Side-chain changes in a minibinder against a protein-tyrosine-phosphatase

The target was a protein-tyrosine-phosphatase from Gammaproteobacteria.

Target sequence: MRILFVCLGNICRSPTVEGVFRAHAEKAGWDAMFEVDSAGTSDAHSGKSPDHRSQEHAKERGYDISSLRARQVNTDDFERFDYIFAMDSKVLTDLQQLQTLSSQPKAELALFLDYVDGRAGQDVPDPYYSGAAAFDHVLDLVDEGSVALLRFLLKKQGVFGCSC

Starting binder sequence: SMYNEIMRKLSVRLAALIRKLARLRAEGAPEAEIRALERQVRALQAYMRNFRREFQEKGAEDPKMQDKMRYILHIMQ

Modelled complex:
């Protein structure tokens, strides 16, 4: 199962989710089921490592995202990935528009926090212009969201819970 | 024990998937649907084999094995 996390710049939010979700899948022993990546709707940071504040806050929680590099989402991603999760509603809208340019899209588009009880429709806020509390809040949302999403995807694959 | 609970839950899931696969084959479901379910069955079987092997190698008293089992049970809720 191929999963893509998308934000604007691919330096703060989506690389954090990529690292955190991968770590949860590994801890549960399901890393072989998931192929995880991240991208941005903008190319402004292409080739760059994650924001040092995102790296620091992730590292404090035991997540290493330092090797990840930013890239822009492209039309091939809609054909390669099974799921594409937007960090916020603006990104989701942009992805829906970009998907119309793909010839054979298979990816299901969704908002990342839709899978968290009580958070459907909520955004992971962009911490870029904010202080340390905002980066810590992003980690809280990403950790909670990654666990909920892993559980949902494992249930949807018929591995856990009700097989519908 | 946590091991027995996890394996029991996985065995119930595996049996349900195998029954669904047999039903889809008997109904003449599309080949893509049958192959997708076959992949799920194989993935769950491989997971159970690898988990059993890890448990046998580390043992019930290993702290890392206990932490892993607690996490798996949390995810399975």
């Amino acid at each position: 199962m191929r999963i893509l996390f998308v934000c604007l710049g691919n330096i703060c939010r989506s690389p954090t989710v990529e690292g955190v979700f991968r770590a949860h899948a590994e801890k549960a022993g399901w890393d072989a089921m998931f192929e995880v990546d991240s991208a941005g709707t903008s190319d402004a940071h292409s080739g760059k490592s994650p924001d040092h504040r995102s790296q620091e806050h992730a590292k404090e929680r035991g997540y290493d995202i330092s090797s990840l590099r930013a890239r822009q989402v492209n039309t091939d991603d809609f054909e390669r990935f099974d799921y594409i999760f937007a960090m916020d509603s603006k990104v989701l809208t942009d992805l829906q528009q970009l998907q119309t340019l793909s010839s054979q899209p298979k990816a299901e588009l969704a908002l990342f926090l839709d899978y968290v009880d009580g958070r459907a429709g909520q955004d992971v806020p962009d911490p870029y212009y904010s202080g340390a509390a905002a980066f810590d809040h992003v980690l809280d949302l990403v950790d909670e969201g990654s666990v909920a999403l892993l559980r949902f995807l494992l249930k949807k694959q018929g591995v856990f819970g009700c097989s519908c | 024990s946590m091991y027995n609970e996890i394996m029991r839950k996985l065995s119930v899931r595996l049996a349900a998937l195998i029954r669904k696969l047999a039903r889809l084959r008997a109904e003449g479901a599309p080949e893509a649907e049958i192959r997708a379910l076959e992949r799920q069955v194989r993935a769950l079987q491989a997971y159970m084999r690898n988990f059993r092997r890890e448990f046998q190698e580390k043992g019930a008293e290993d702290p890392k094995m206990q932490d892993k089992m607690r996490y798996i049970l949390h995810i399975m809720q």

All structures and outcomes here were computed predictions, and none was confirmed by experiment.

The first variant was R13N, in binder helix 1. The arginine lay along target loop residues G158 through G161 and hydrogen-bonded to the G158 backbone. What happened to predicted binding was that it went up, and this variant became the parent for the next change. Asparagine bonded to the target's V159 backbone instead and touched V159 and F160. A short amide probably suited this close approach better than a long, charged side chain.

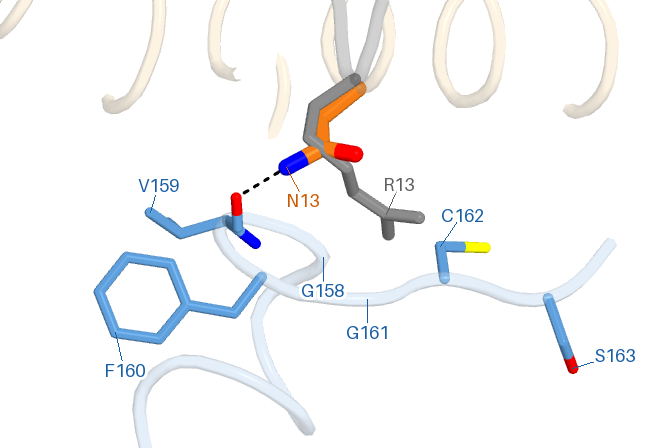
R13N beside target G158 through S163, with the old side chain gray, the new one orange and target residues blue. Throughout, dashed lines are the polar contacts of just the one model drawn; a bond that most other predictions lack is treated as absent in the text.

Y47H changed a helix 2 tyrosine that rested on target G29 and W30 and hydrogen-bonded to the A28 backbone. Introducing it lowered modelled binding, so tyrosine stayed. Histidine kept both neighbors but bonded to the G29 backbone, and binder Q77 lost its backbone bond to target R151. The smaller ring may have lacked the reach to hold the same arrangement.

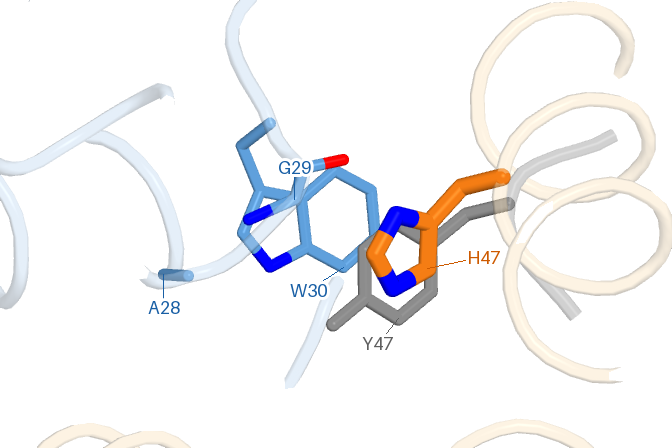
Y47H with target A28, G29 and W30.

M76R, in helix 3, replaced a methionine lying against target F160. Once it was introduced, the predicted interaction weakened sharply, and the change was dropped. The binder could no longer be placed reliably. A likely cause was the cost of burying a charge where a nonpolar side chain had covered the phenyl ring.

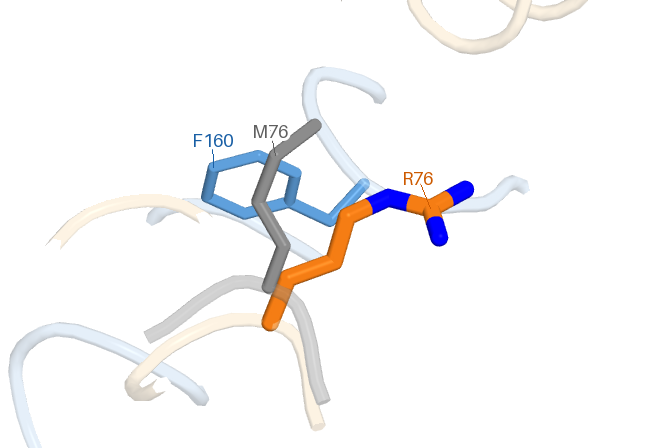
M76R next to target F160.

L17E/L44R/Y47E/I75A involved all three helices. L17 touched target G158, L44 grazed W30, G158 and V159, Y47 engaged A28 through W30, and I75 met F160 while its backbone bonded to R151. The combination was predicted to be strongly affinity-reducing and was discarded. No dependable binding mode emerged. Adding charges to a largely nonpolar interface while shrinking I75 plausibly hurt, but no single change could be blamed.

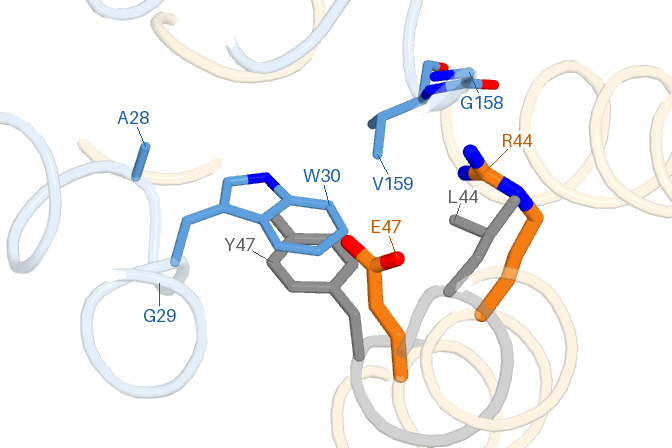
Y47E and L44R overlaid on the parent's pose, with target A28, G29, W30, G158 and V159.

I75L altered the same helix 3 isoleucine, with its F160 contact and backbone bond to target R151. Computed binding went up, and leucine was carried forward. It retained both interactions and also reached target L150, although binder I72 left target A28 and Q77 lost its bond to R151. Moving the branch away from the backbone seemed to improve the hydrophobic fit, and leucine also tends to favor helices.

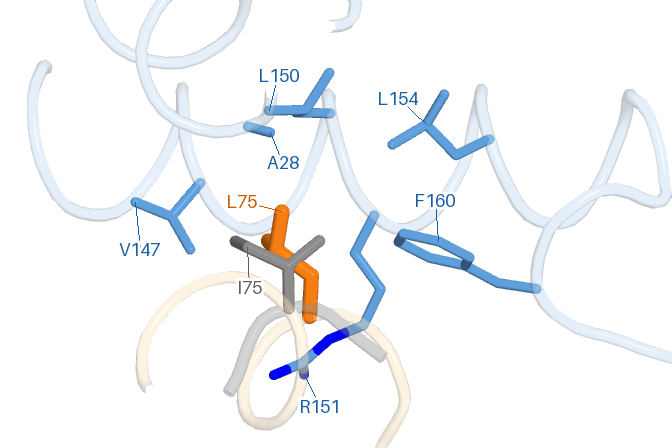
I75L among target A28, V147, L150, R151, L154 and F160.

In L17V/Q40M/K68R/L75K, the old L17 touched target G158, Q40 in helix 2 brushed Q157, K68 in helix 3 skimmed K27 through G29, and L75 engaged L150, R151 and F160. Introducing the set greatly lowered predicted binding, and the parent was kept. The complex became too uncertain to read contacts from. Lysine in the hydrophobic site at 75 was a reasonable suspect, though it was not tested alone.

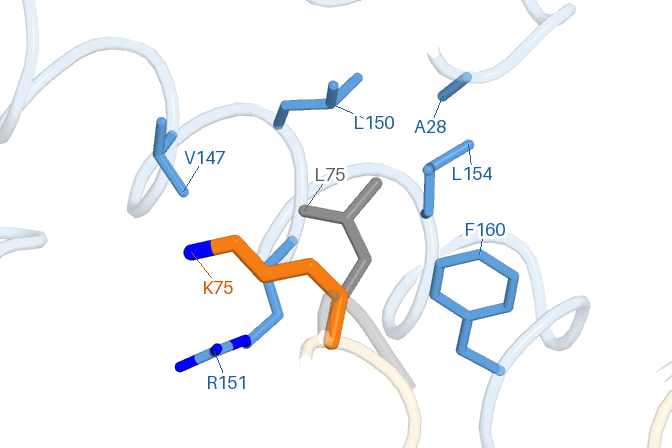
L75K overlaid on the parent's pose, near target L150, R151, L154 and F160.

L10V shortened a helix 1 leucine that leaned on target F160. With valine in place, the modelled interaction weakened, so leucine remained. Valine made no persistent target contact, although binder Q77 regained its backbone bond to target R151. It was probably too short to reach the ring.

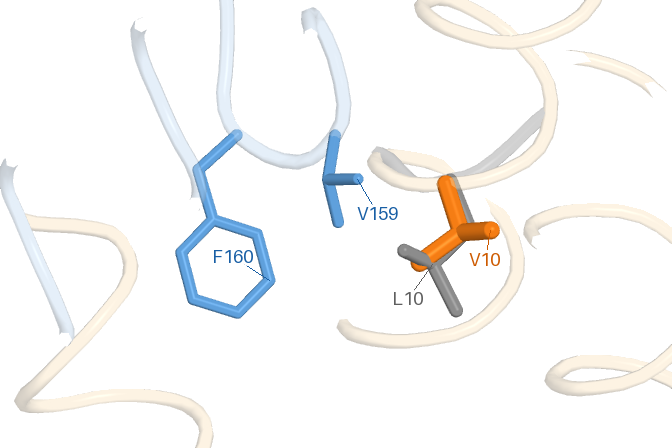
L10V with target V159 and F160.

L75P replaced the leucine that touched target L150 and F160 and bonded through its backbone to R151. The prediction marked it as severely affinity-reducing, and it was not kept. There was no trustworthy bound structure. Proline lacks the amide hydrogen needed for helical bonding, so it may have distorted the end of helix 3 as well as removing leucine's reach.

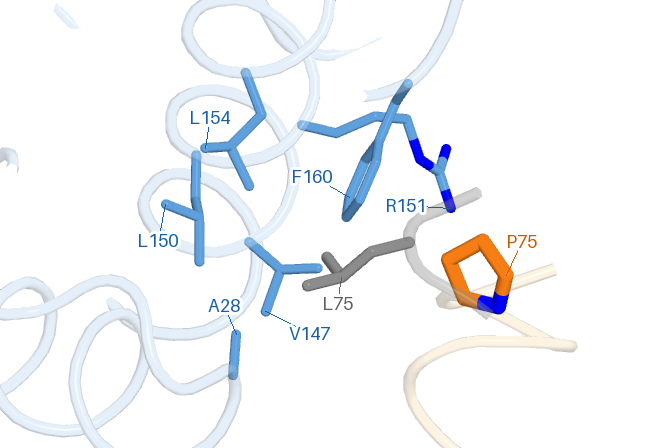
L75P superimposed on the parent's pose, with target V147, L150, R151 and F160.

L44Y enlarged a helix 2 leucine that sat against target W30 and V159. Expected binding went down steeply, leaving the parent unchanged. Tyrosine kept both contacts and added a hydrogen bond to the V159 backbone, but binder N13 no longer rested against V159. The larger ring may have disturbed the fit around that loop by more than a new bond could repay.

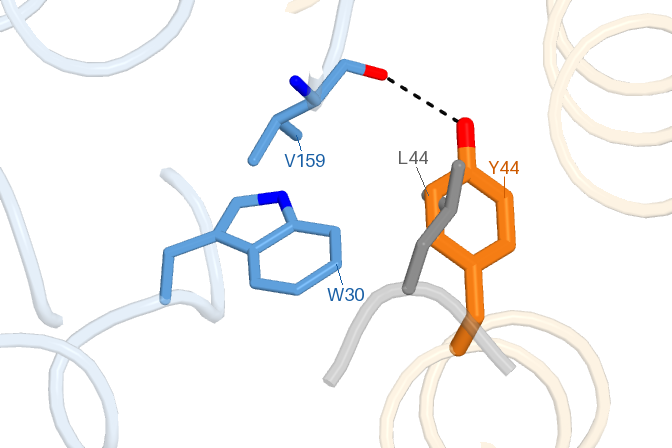
L44Y beside target W30 and V159.

L17Y swapped the helix 1 leucine on target G158 for an aromatic residue. Introducing it lowered predicted binding substantially, and it was set aside. Tyrosine still touched G158 and bonded to the target backbone at Q157 and G158, while binder N13 again lost its packing against V159. As at position 44, extra bulk beside the loop probably compromised a neighbor's fit.

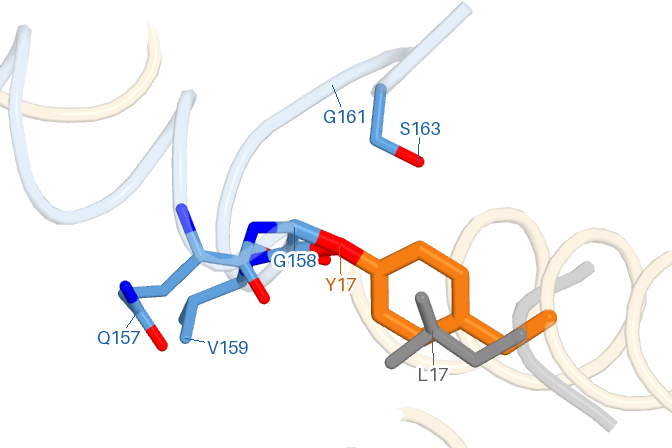
L17Y with target Q157, G158 and V159.

H74E changed a helix 3 histidine whose backbone hydrogen-bonded to target R151. Once it was introduced, the computed interaction persisted essentially unaltered, and histidine was retained. Glutamate made the same bond and formed no salt bridge with the arginine. The side chain probably mattered little because the contact ran through the main chain.

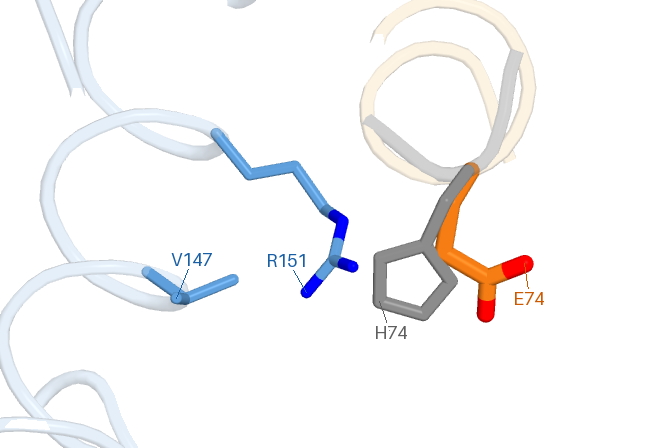
H74E near target V147 and R151.

Y71F removed the hydroxyl from a helix 3 tyrosine that hydrogen-bonded to target H24 and lay against H24, K27 and A28. The change was predicted to be affinity-enhancing and joined the parent. Phenylalanine gave up the bond, kept those neighbors and also reached target V147 and L150. Without a polar tip, the ring could apparently settle better between the target helices.

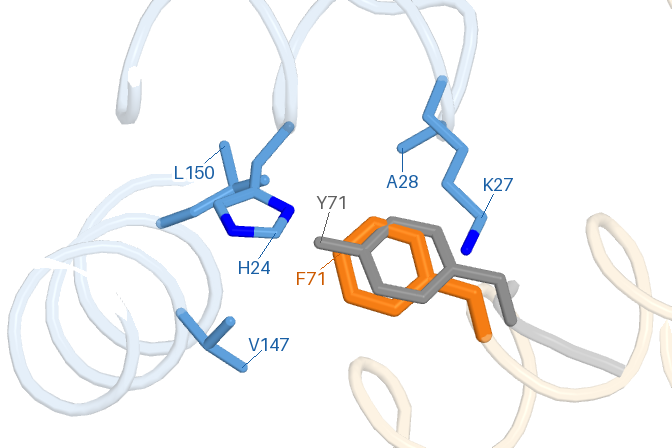
Y71F among target H24, K27, A28, V147 and L150.

I72L altered a helix 3 isoleucine that by then touched target F160. What happened to modelled binding was that it went down, so isoleucine stayed. Leucine contacted both A28 and F160 on the target, but binder L44 lost target V159 and binder Y47 lost F160. The different branching may have nudged helix 2 away from the loop. The swap that helped at 75 therefore did not transfer to this position.

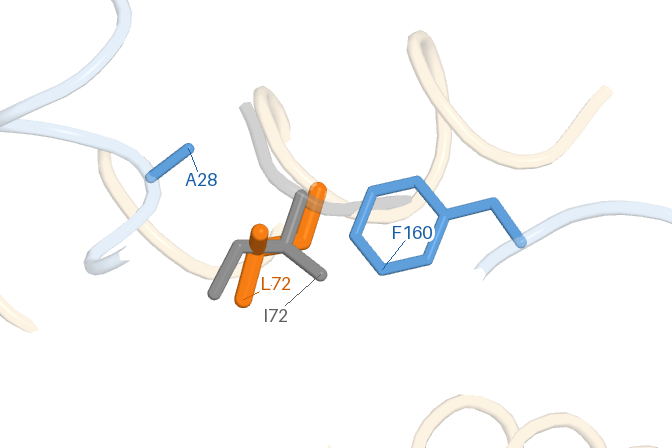
I72L with target A28 and F160.

K9R/L37T/F55V/K68I came next. K9 in helix 1 and L37 and F55 in helix 2 had no sustained target contact, while K68 only skimmed target K27, A28 and G29. Introducing these changes raised predicted binding, and all were carried forward. I68 settled against K27, the other changed residues stayed off the target, and binder L17 lost its contact with G158. Isoleucine may have suited the hydrocarbon stem of the target lysine, but the contacts did not establish which change helped.

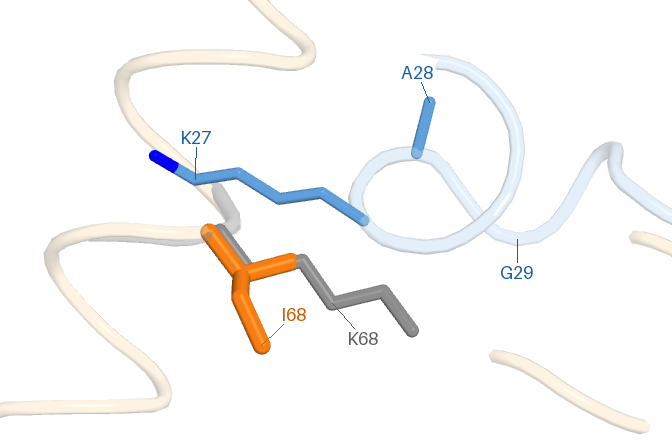
K68I beside target K27, A28 and G29.

In Q40L/Y47G/F71W/L75Y, the old Q40 bonded to the target's Q157 backbone, and Y47 bonded to the A28 backbone while touching G29, W30 and F160. Binder F71 met target H24, K27, A28 and V147, and L75 met L150, R151 and F160. With these changes, the predicted interaction weakened drastically, and the parent stood. No reliable placement was found. Lost helix 2 hydrogen bonds and crowding from larger helix 3 residues could both have contributed.

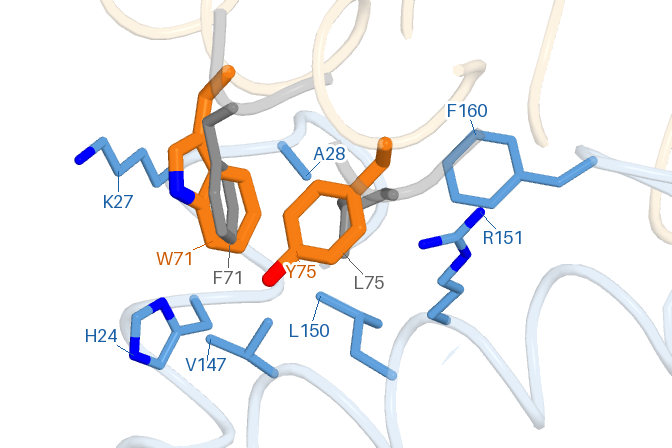
F71W and L75Y overlaid on the parent's pose, with target H24, K27, A28, V147, L150, R151 and F160.

F71M replaced the ring lying against target H24, K27, A28 and V147. It was computed to be affinity-reducing, so phenylalanine was kept. Methionine held the other contacts but missed V147, and binder D67 lost its salt bridge with target K27. A flexible chain probably filled this site less well than a flat, rigid ring.

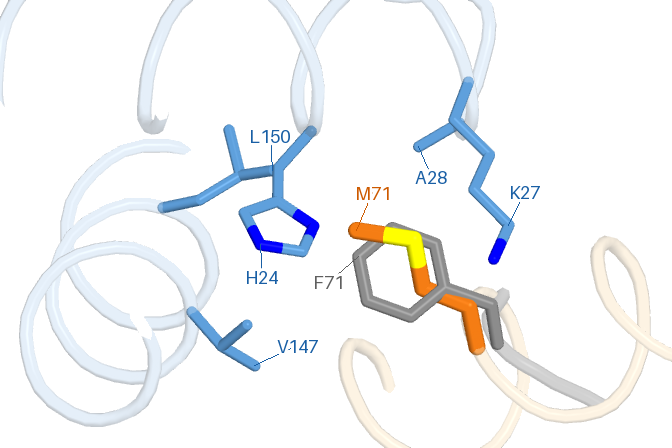
F71M among target H24, K27, A28, V147 and L150.

The best design overall carried K9R/R13N/L37T/F55V/K68I/Y71F/I75L. It was predicted to bind far better than the starting binder, with a confidently modelled interface.

Final binder sequence: SMYNEIMRRLSVNLAALIRKLARLRAEGAPEAEIRATERQVRALQAYMRNFRREVQEKGAEDPKMQDIMRFILHLMQ

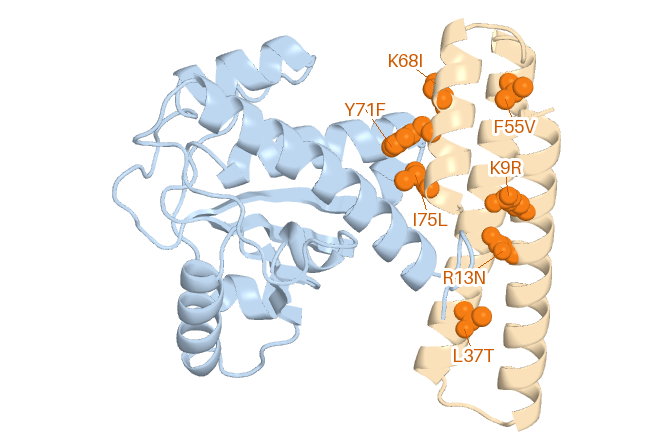
The final complex, with the target pale blue, the binder pale orange and side chains that differ from the start as orange spheres.

For this target, the predictions favored a close hydrophobic fit around its F160, supplied by binder L10, Y47, I72, L75 and M76. Shape mattered: leucine was preferred over valine at 10 and over isoleucine at 75, whereas isoleucine was preferred at 72. Against the target helices, position 71 favored phenylalanine over tyrosine or methionine, with binder I68 and D67 offering nonpolar contact and a salt bridge to target K27. Backbone hydrogen bonds completed the interface, from a compact asparagine at 13 to target V159, tyrosine at 47 to A28, glutamine at 40 to Q157, and the binder's Q77 main chain to R151 and K155.

The predictions argued against arginine at 76, proline at 75, histidine at 47 and, less certainly, charges elsewhere in the nonpolar patch. They also disfavored bulky tyrosines at 17 and 44, even though these added hydrogen bonds to the target loop.